Biochemist: The target is a bacterial PARP-type domain-containing protein, perhaps one domain of it, and the binder is an antibody Fv.
Target: MALFFSGKTTCPLCGKMIEEGDAMVAFSAFLRSEHRLGRFSDAAFHESCFRASPEGAEAEALYAEWNAIWDARPRGVPWAEAEAWGKKANALFDEIAERADLPKPRTSDL
Starting heavy and light chains: VH: EVQLVESGGGLVQPGGSLRLSCAASGFTFSGYDMHWVRQAPGKGLEWVAVIIPRKGTIAYADSVKGRFTISADTSKNTAYLQMNSLRAEDTAVYYCARPLFRGPDGLYYWGQGTLVTVSS VL: DIQMTQSPSSLSASVGDRVTITCRASQDVFNALAWYQQKPGKAPKLLIYSADLLASGVPSRFSGSGSGTDFTLTISSLQPEDFATYYCQQYFNDPYTFGQGTKVEIK

The predicted pose of the binder on its target:
């Protein structure tokens, strides 16, 4: 279960406040605001609003990829190894951002 | 609601030991990196240690390696900092802190700190 | 270890001023850079992470920029509540390291 951010947060999908005890979905900042899916980055939503949104599942899948890249970060390693991971990770983050900026494929294109 | 509460600070003589606790609530402890950061009186912030419970990963600042041990008890939702062979320069407020989400991030949640004073 | 050097060590500014604080890393930290605000007797508060992303609940007058080794925190219009000490911190590689701090005084 995603944790509620401290303080008063308005769900961007319905415009109403997320209250204590509401089921919610939240994403850290993994995209830029100008990306097609940018509204899902650094934001929290009522779970029902999120699940009803047309692009919610796509955003969630990209966020899971973003998390998996960070989960692979080596720890306690020499700087050169950390740098090598950092370069690979940046390329993968760029791929996520590119997909988050592209138009959603139409059903007929599948 | 996420909360972090440090305890176990106090006055100790050089060469002594203390164990600090960071009790966490409002989240599944094992899913997040847990950090200790200290601040000597009138000085800046110094990172001390991290534990990543889901991976079993631990790292320390060079200034504390071999003297301090970080650990976690996920059943109690608590991280610990065992401090041995304490020196005057270990005098500081000790904070525990956690990133906002899983994955590397700035430290968003902080406790209010616990003071450790190492003095004769 | 990656050393973080802040400039200036302190500054005085008036309400409404634009304030800029810089931070330099001795090694490439990519965008794994955070900025914190700390008021006397309080725990630090995260302002910026990933070099330029605003943390939840932080006023939009705060912004961050930079990547690699050179980073900047900007307060576009200084407010009385912005009196504090500011720290940068890299979280790219162990040990994590902080800058020495910048004290901002409001006149």
């Amino acid at each position: 279960m995603a944790l509620f951010f401290s303080g008063k947060t308005t769900c961007p999908l319905c415009g109403k406040m997320i209250e204590e005890g509401d089921a919610m979905v939240a994403f850290s900042a993994f995209l830029r605001s100008e990306h097609r899916l940018g509204r899902f980055s650094d934001a929290a939503f009522h779970e029902s609003c999120f699940r009803a949104s047309p692009e919610g599942a796509e955003a969630e899948a990209l966020y899971a990829e973003w998390n998996a890249i960070w989960d692979a970060r080596p720890r306690g390693v020499p700087w050169a190894e950390a740098e090598a991971w950092g370069k690979k990770a940046n390329a993968l983050f760029d791929e996520i951002a590119e997909r988050a900026d592209l138009p959603k494929p139409r059903t007929s294109d599948l | 609601e996420v909360q972090l509460v440090e305890s176990g600070g106090g006055l100790v003589q050089p060469g002594g030991s203390l164990r600090l606790s960071c009790a966490a609530s409002g989240f599944t402890f094992s899913g997040y990196d847990m950090h200790w950061v200290r601040q000597a009186p009138g000085k800046g912030l110094e990172w001390v240690a991290v534990i990543i419970p889901r991976k079993g990963t631990i790292a320390y600042a060079d200034s504390v390696k071999g003297r301090f041990t970080i650990s976690a008890d996920t059943s109690k939702n608590t991280a610990y900092l065992q401090m041995n062979s304490l020196r005057a320069e270990d005098t500081a407020v000790y904070y525990c802190a956690r990133p906002l989400f899983r994955g590397p991030d700035g430290l968003y949640y902080w406790g209010q700190g616990t003071l450790v004073t190492v003095s004769s | 270890d990656i050393q973080m050097t802040q400039s200036p060590s302190s500054l005085s500014a008036s309400v409404g001023d634009r304030v800029t604080i810089t931070c330099r890393a001795s090694q490439d930290v990519f965008n794994a850079l955070a900025w914190y605000q700390q008021k006397p007797g309080k725990a630090p508060k995260l302002l910026i992470y990933s070099a330029d992303l605003l943390a939840s609940g932080v006023p939009s007058r705060f912004s961050g920029s930079g990547s690699g080794t050179d980073f900047t925190l900007t307060i576009s219009s200084l407010q009385p509540e912005d009196f504090a000490t500011y720290y940068c911190q890299q979280y790219f590689n162990d040990p994590y390291t902080f800058g020495q701090g910048t004290k901002v005084e409001i006149k």
Numbering is sequential along each chain. Where does the antibody sit?

Structural biologist: On a helical face of the target with Trp66, Trp70, Asp71, Trp79, Ala82, Glu83 and Gly86, plus nearby loops carrying Arg73, Arg75 and the N-terminal residues. Structures and binding outcomes alike are computed, not measured, so whether any design really binds is unknown.

Biochemist: Take two loop positions that make no steady contact with the target. Could heavy-chain Asp33 to Glu, in CDR-H1, with heavy-chain Leu100 to Glu, in CDR-H3, cost the binder some of its grip?

Structural biologist: No, the predicted grip tightens by a large margin, and both substitutions carry forward into a new parent. Glu33 now forms salt bridges with target Arg73 and Arg75, probably because its longer acidic side chain can reach them. Glu100 packs against Met1 and Phe4. The pose also shifts, and heavy-chain Arg102 loses its salt bridge with Asp71. The two changes came together, so neither can claim the gain alone.

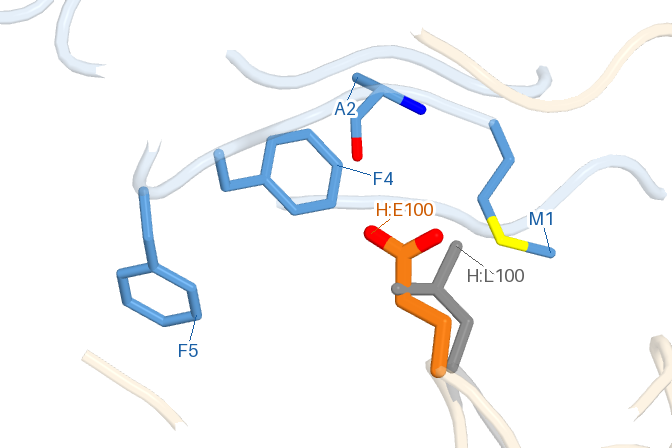
Heavy-chain Leu100 to Glu, old side chain gray and new one orange, with target Met1, Ala2, Phe4 and Phe5 in blue. Throughout, dashed lines are the polar contacts of just the one model drawn; some don't hold up in repeat predictions, and the text doesn't count them.

Biochemist: Does heavy-chain Val50 to Gln, in CDR-H2, with light-chain Phe30 to Tyr, in CDR-L1, weaken or strengthen binding to the target?

Structural biologist: It weakens it severely, by prediction, so the parent stays. Val50 only grazes Arg75, whereas Phe30 packs on Glu83, Gly86, Lys87 and Asn90. The model finds no dependable arrangement for the new pair. Tyrosine's added hydroxyl may suit that packed spot poorly, but the substitutions aren't separated.

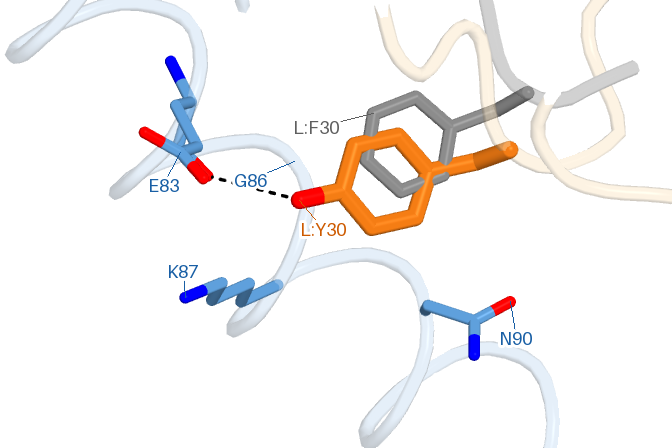
Light-chain Phe30 to Tyr, with target Glu83, Gly86, Lys87 and Asn90.

Biochemist: How would heavy-chain Pro104 to Gly, in CDR-H3, light-chain Ala55 to Gln, in CDR-L2, and light-chain Asp94 to Gln, in CDR-L3, change the interaction?

Structural biologist: They would weaken it greatly, the model predicts, and the parent is kept. Pro104 packs on Trp70, and Ala55 has no steady contact. Asp94 forms a salt bridge with Arg75 and hydrogen-bonds to the backbone of Gly76. Glutamine is neutral, so it cannot keep that salt bridge, a likely part of the loss. No reliable pose emerges to show what replaces these contacts.

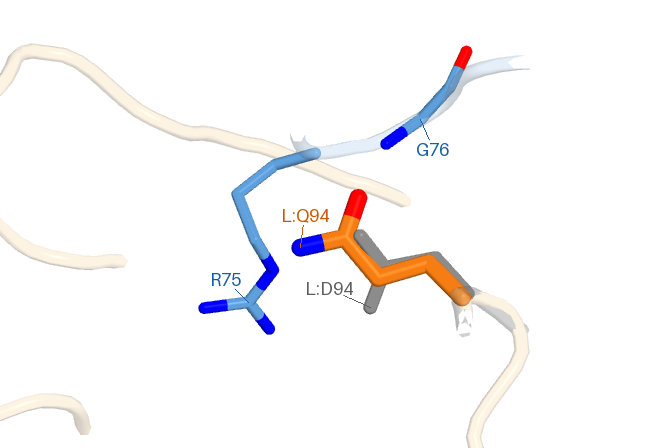
Light-chain Asp94 to Gln, laid onto the parent's pose, with target Arg75 and Gly76.

Biochemist: Could heavy-chain Glu33 to Leu, with heavy-chain Tyr109 to Phe in CDR-H3, cost the binder some of its grip on the target?

Structural biologist: Yes, the grip is predicted to loosen drastically, so neither substitution is adopted. Glu33 holds Arg73 and Arg75 by salt bridges, while Tyr109 only brushes Phe5. Leucine has no charge to offer two arginines, which probably matters more than the lost hydroxyl at 109. The modelled complex is too uncertain to assign new contacts.

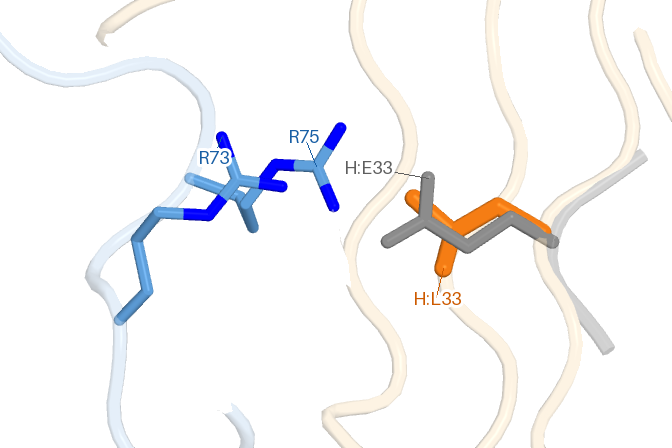
Heavy-chain Glu33 to Leu, laid onto the parent's pose, with target Arg73 and Arg75.

Biochemist: Does a light-chain trio, Leu54 to Asn and Ser56 to Pro in CDR-L2 and Tyr96 to Val in CDR-L3, weaken or strengthen binding?

Structural biologist: Weakens it, plainly though not drastically, in the computed ranking; the parent remains. Ser56 loses its hydrogen bond to the backbone of Met1, and Pro56 packs on Phe5 instead. Tyr96 gives up hydrogen bonds to Arg73 and Arg75, which valine's hydrocarbon side chain cannot make. Position 54 has no steady contact before or after. The pose shifts too, so the blame is shared.

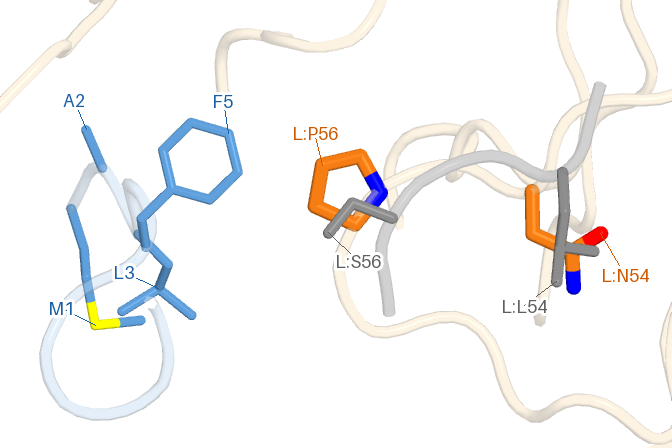
Light-chain Ser56 to Pro and Leu54 to Asn, with target Met1, Ala2, Leu3 and Phe5.

Biochemist: How would light-chain Ala55 to Leu, in CDR-L2, with light-chain Phe92 to Val, in CDR-L3, change the interaction with the target?

Structural biologist: The prediction is a much weaker interaction, and the parent holds. Ala55 has no steady contact, but Phe92 packs on Ala82, Glu83, Trp85 and Gly86, and its backbone hydrogen-bonds to Arg73. Valine is smaller and not aromatic, so it probably fills that surface less well. The new pose is unreliable, and Leu55 could also contribute.

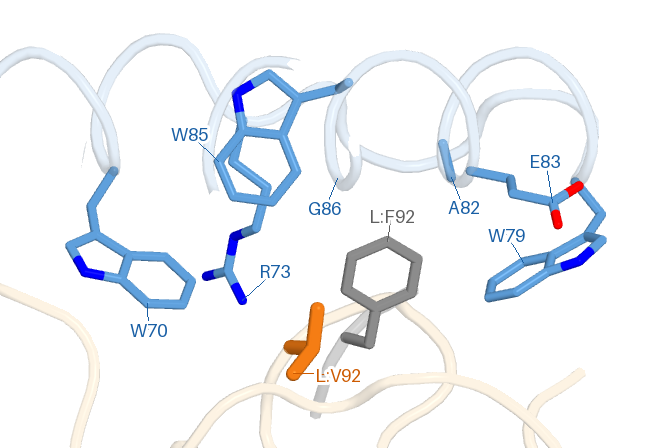
Light-chain Phe92 to Val, with target Trp70, Arg73, Trp79, Ala82, Glu83, Trp85 and Gly86.

Biochemist: Could heavy-chain Glu100 to Ile, light-chain Gln27 to Leu in CDR-L1 and light-chain Leu54 to Arg cost the binder some of its grip?

Structural biologist: No, the predicted grip stays about as before, so the parent is retained. Ile100 loses the packing on Met1 and Phe4 that Glu100 had. Leu27 still packs on Trp79, as Gln27 did, and position 54 remains without steady contact. The contact at 100 therefore seems dispensable, unless another change offsets its loss.

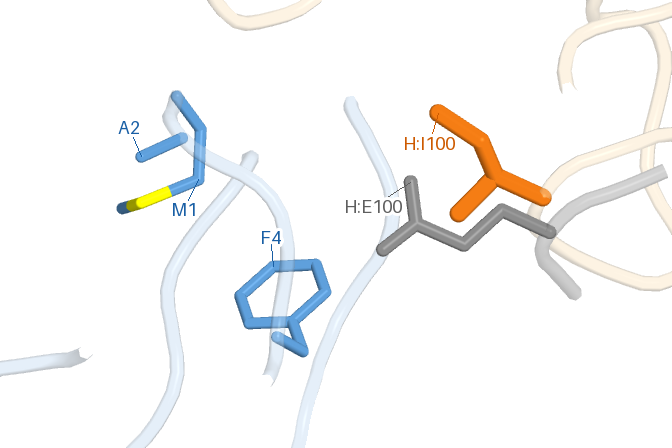
Heavy-chain Glu100 to Ile, with target Met1, Ala2 and Phe4.

Biochemist: Does heavy-chain Pro104 to Ala, with light-chain Asp28 to Ala in CDR-L1 and light-chain Tyr49 to Asn in the framework, weaken or strengthen binding?

Structural biologist: It is expected to weaken it heavily, and the parent stands. Pro104 packs on Trp70 and Tyr49 on Ala29. Asp28 makes a backbone hydrogen bond to Trp79, with its acidic side chain uncomfortably near Glu83. Smaller side chains at 104 and 49 probably give up packing, but without a trustworthy pose the three effects can't be told apart.

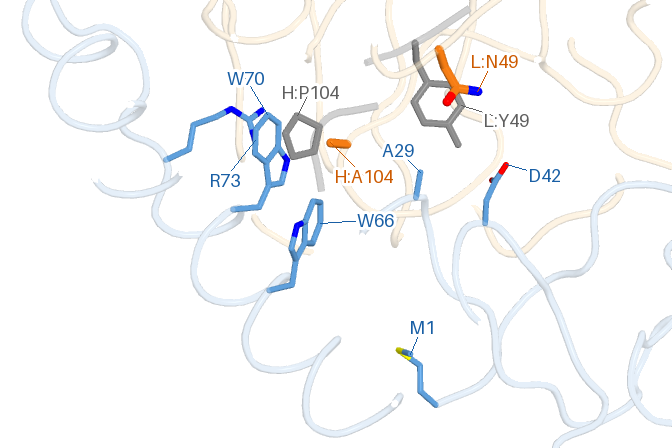
Heavy-chain Pro104 to Ala and light-chain Tyr49 to Asn, with target Met1, Ala29, Asp42, Trp66, Trp70 and Arg73.

Biochemist: How would three heavy-chain substitutions, Glu33 to Gln, Pro104 to Phe and Asp105 to Tyr, the last two in CDR-H3, change the interaction?

Structural biologist: They would weaken it badly, according to the model, and none is kept. Gln33 is close to glutamate in size but neutral, so the salt bridges to Arg73 and Arg75 cannot survive. Pro104 had packed on Trp70; Asp105 had no steady contact. The bulkier Phe104 and Tyr105 may add trouble, but no clear pose shows it.

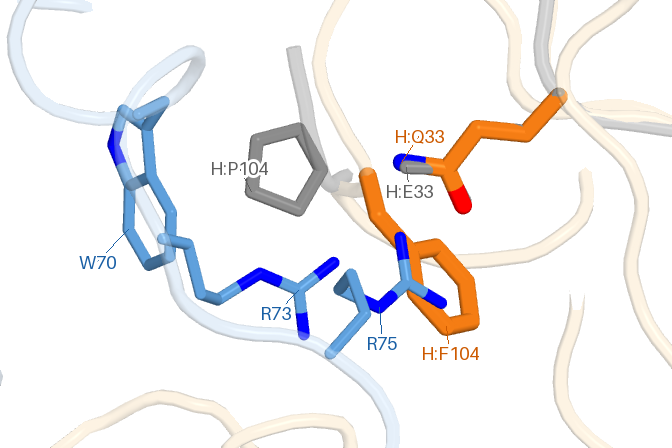
Heavy-chain Pro104 to Phe and Glu33 to Gln, laid onto the parent's pose, with target Trp70, Arg73 and Arg75.

Biochemist: Could light-chain Asp28 to Trp, Phe30 to Met and Asn93 to Asp, the last in CDR-L3, cost the binder some of its grip?

Structural biologist: Yes, a large loss is predicted, leaving the parent in place. Phe30 covers Glu83, Gly86, Lys87 and Asn90; methionine is greasy but lacks the aromatic ring, which may be what this patch needs. Asp28's backbone bonds to Trp79, and Asn93 packs on Ala82 and hydrogen-bonds to the backbone of Val77. The replacements settle into no clear pose, so the fault can't be pinned on one.

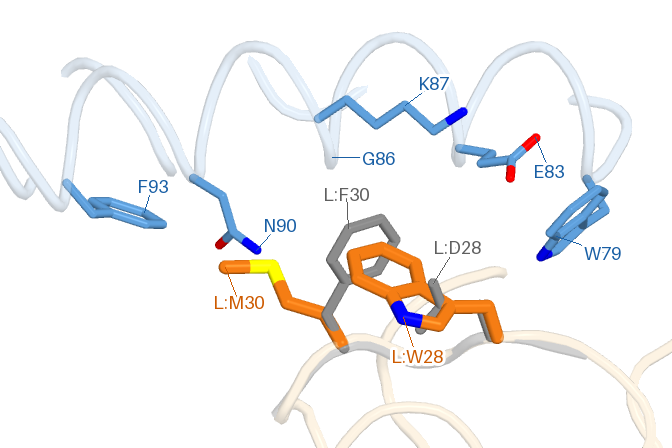
Light-chain Phe30 to Met and Asp28 to Trp, laid onto the parent's pose, with target Trp79, Glu83, Gly86, Lys87, Asn90 and Phe93.

Biochemist: Does heavy-chain Glu100 to Asp, with light-chain Tyr49 to Phe, weaken or strengthen binding to the target?

Structural biologist: Neither; it's predicted to be about steady, and the parent isn't replaced. The shorter Asp100 loses contact with Met1 and Phe4, while Phe49 keeps packing on Ala29, so the tyrosine hydroxyl seems unnecessary there. The pose shifts: heavy-chain Phe101 leaves Phe27 and Ser28, but the backbones of Arg102 and Gly103 gain hydrogen bonds to Ser28, and Arg102's also reaches Tyr63. Those gains may balance the losses.

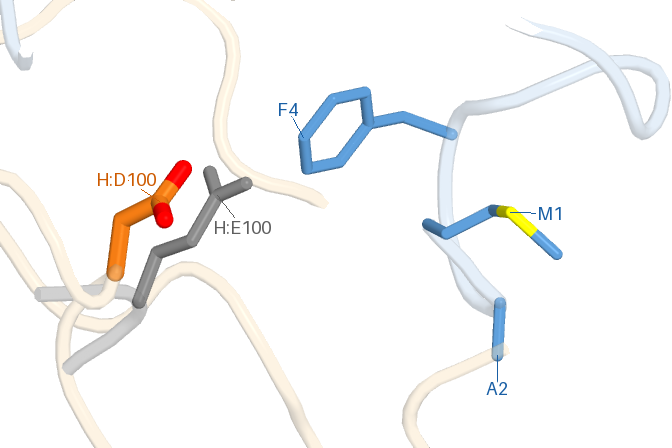
Heavy-chain Glu100 to Asp, with target Met1, Ala2 and Phe4.

Biochemist: How would heavy-chain Lys55 to Arg, in CDR-H2, heavy-chain Asp105 to Lys and light-chain Tyr49 to Ser change the interaction?

Structural biologist: It would be plainly weaker, by prediction, so the parent continues. Arg55 keeps the salt bridge with Asp71, as its positive charge allows, but loses the hydrogen bond to that residue's backbone. Lys105 merely skims Met1 and Ser28. Ser49 is too small to preserve the packing on Ala29, a probable contributor. The pose moves as well, and light-chain Phe30 trades Glu83 for Phe93.

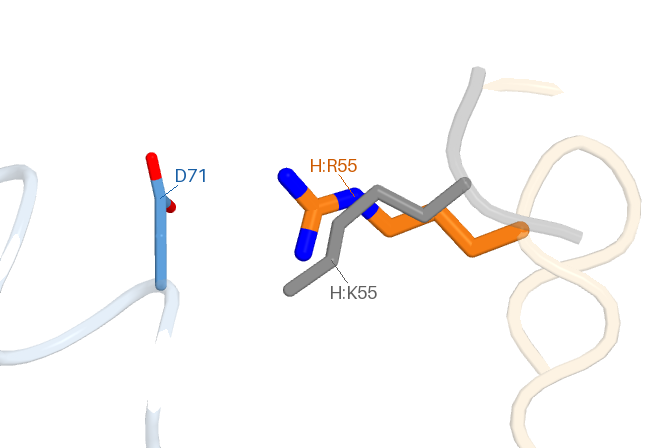
Heavy-chain Lys55 to Arg, with target Asp71.

Biochemist: Could heavy-chain Glu33 to Trp, with light-chain Phe92 to Arg and light-chain Asp94 to Thr, cost the binder some of its grip?

Structural biologist: Yes, the modelled grip loosens dramatically, and the parent is unchanged. Trp33 and Thr94 both remove negative charges that pair with arginines: Glu33 with Arg73 and Arg75, Asp94 with Arg75. Arg92 replaces the aromatic ring packed on Ala82, Glu83, Trp85 and Gly86. Any of these could plausibly hurt, and the model offers no firm pose to rank them.

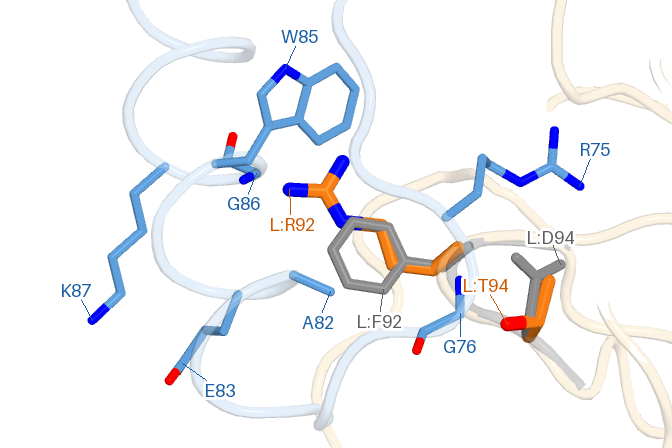
Light-chain Phe92 to Arg and Asp94 to Thr, laid onto the parent's pose, with target Arg75, Gly76, Ala82, Glu83, Trp85, Gly86 and Lys87.

Biochemist: Does heavy-chain Phe101 to Ser, with heavy-chain Tyr109 to Met and light-chain Asp28 to Leu, weaken or strengthen binding?

Structural biologist: Neither, as far as the prediction can tell; the parent stays. Phe101 had packed on Phe4, Phe27 and Ser28, and Ser101 hydrogen-bonds to Ser28 instead. Met109 loses a glancing touch on Phe5. Leu28 loses the backbone bond to Trp79 but also removes the acid near Glu83, which may compensate. So neither the Phe101 ring nor the Asp28 side chain looks essential.

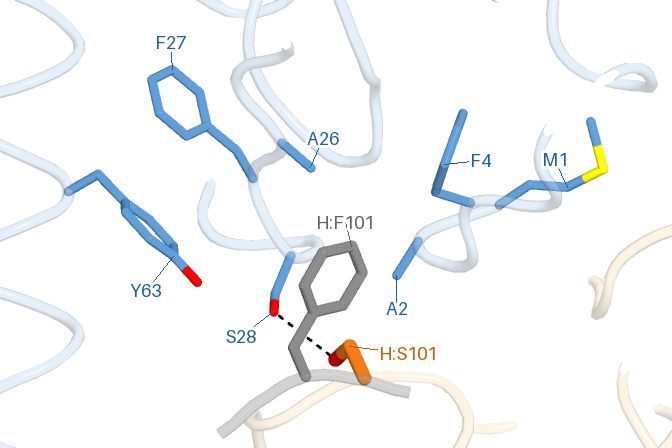
Heavy-chain Phe101 to Ser, with target Met1, Ala2, Phe4, Ala26, Phe27, Ser28 and Tyr63.

Biochemist: How would heavy-chain Glu100 to Phe, with light-chain Asp94 to Met, change the interaction with the target?

Structural biologist: It would weaken it enormously, the model suggests, and the parent is kept. Glu100 packs on Met1 and Phe4, but isoleucine and aspartate lost that contact at little predicted cost. Met94 cannot form Asp94's salt bridge with Arg75, so it is the likelier culprit, though bulky Phe100 isn't cleared. The resulting pose is too doubtful to read.

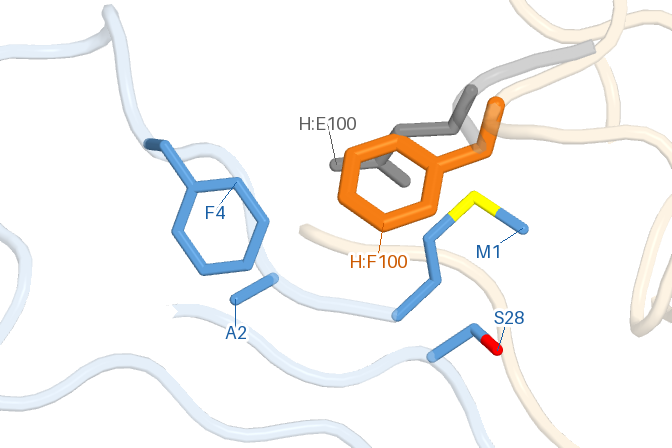
Heavy-chain Glu100 to Phe, laid onto the parent's pose, with target Met1, Ala2, Phe4 and Ser28.

Biochemist: Could heavy-chain Arg54 to Asn, in CDR-H2, heavy-chain Pro104 to Gly and light-chain Asn93 to Phe cost the binder some of its grip?

Structural biologist: Yes, a plain loss is predicted, and the parent survives. Position 54 has no steady contact in either design. Gly104, with no side chain to pack, only grazes Trp66 and Trp70. Phe93 packs on Trp79, Ala82 and Glu83 but gives up the hydrogen bond to Val77's backbone. As the pose shifts, light-chain Phe92 leaves Glu83 and Tyr96 loses Arg75, so the added ring doesn't pay for the rest.

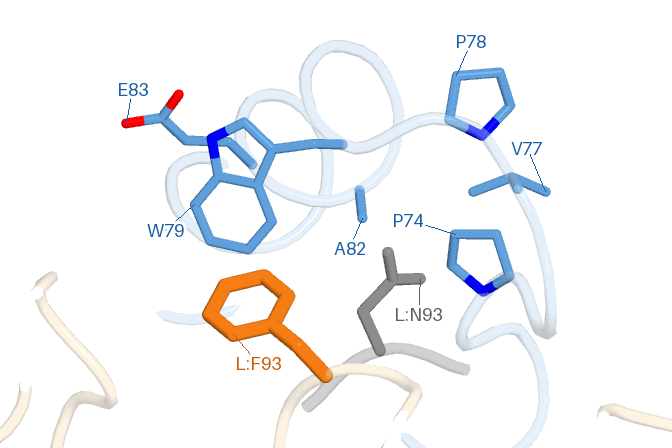
Light-chain Asn93 to Phe, with target Pro74, Val77, Pro78, Trp79, Ala82 and Glu83.

Biochemist: Does heavy-chain Ile58 to Thr, in CDR-H2, with heavy-chain Phe101 to Gly and light-chain Ala32 to Tyr, in CDR-L1, weaken or strengthen binding?

Structural biologist: Strengthens it, by a plain margin in the prediction, and all three substitutions join the new parent. Ala32 had no steady contact; Tyr32 packs on Trp70 and hydrogen-bonds to Asn90, as an aromatic side chain with a hydroxyl can. Gly101 gives up the packing on Phe4, Phe27 and Ser28, while the neighboring Gly103 backbone gains a hydrogen bond to Trp70. Position 58 makes no steady contact either way. Tyr32 is the most visible gain, but its share isn't isolated.

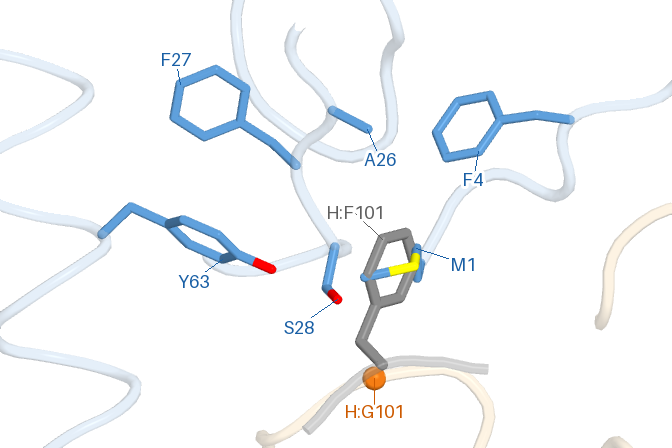
Heavy-chain Phe101 to Gly, with target Met1, Phe4, Ala26, Phe27, Ser28 and Tyr63.

Biochemist: Which design is the overall best, and what does it contain?

Structural biologist: That last parent, predicted to be far better than the start. It carries heavy-chain Glu33, Thr58, Glu100 and Gly101, and light-chain Tyr32.
Best heavy and light chains: VH: EVQLVESGGGLVQPGGSLRLSCAASGFTFSGYEMHWVRQAPGKGLEWVAVIIPRKGTTAYADSVKGRFTISADTSKNTAYLQMNSLRAEDTAVYYCARPEGRGPDGLYYWGQGTLVTVSS VL: DIQMTQSPSSLSASVGDRVTITCRASQDVFNYLAWYQQKPGKAPKLLIYSADLLASGVPSRFSGSGSGTDFTLTISSLQPEDFATYYCQQYFNDPYTFGQGTKVEIK

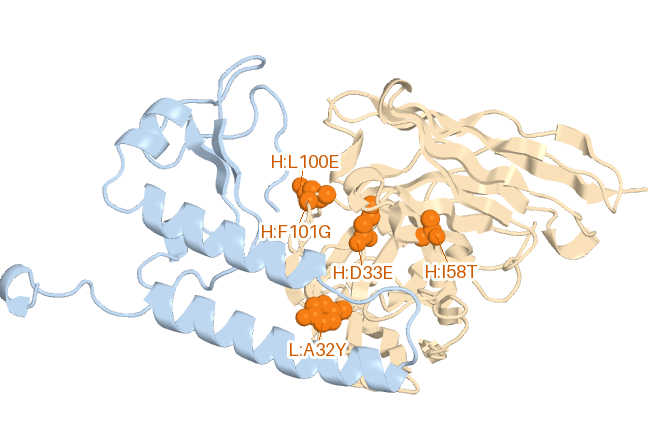
The whole complex, target pale blue and binder pale orange, with side chains that differ from the start as orange spheres.

Biochemist: So what does this target want from a binder?

Structural biologist: The predictions favor acids facing the arginines: heavy-chain Glu33 for Arg73 and Arg75, and light-chain Asp94 for Arg75. Every neutral replacement tried at either position came with a large predicted loss, though always alongside other changes. They also favor aromatic rings at light-chain 30 and 92 against the helix around Glu83 and Gly86. Tyrosine at 30 fared badly too, so phenylalanine is the safer choice there. Tyr32 adds a ring on Trp70.

Heavy-chain Pro104 is best left alone: glycine, alanine and phenylalanine all appeared in weaker designs. Keep a basic residue at heavy-chain 55 for Asp71, preferably lysine, and polar side chains that hydrogen-bond at light-chain 93 and 96. An aromatic at light-chain 49 suits Ala29, with or without the hydroxyl.

There is more freedom at heavy-chain 100, where isoleucine and aspartate are tolerated, and at 101, where serine and glycine are. Light-chain 28 accepts leucine in one combination. Avoid neutralizing the acids that meet Arg73 and Arg75, or trimming the rings packed on the helix. Since most substitutions were tested in groups, single changes at these positions would be the clearest next check.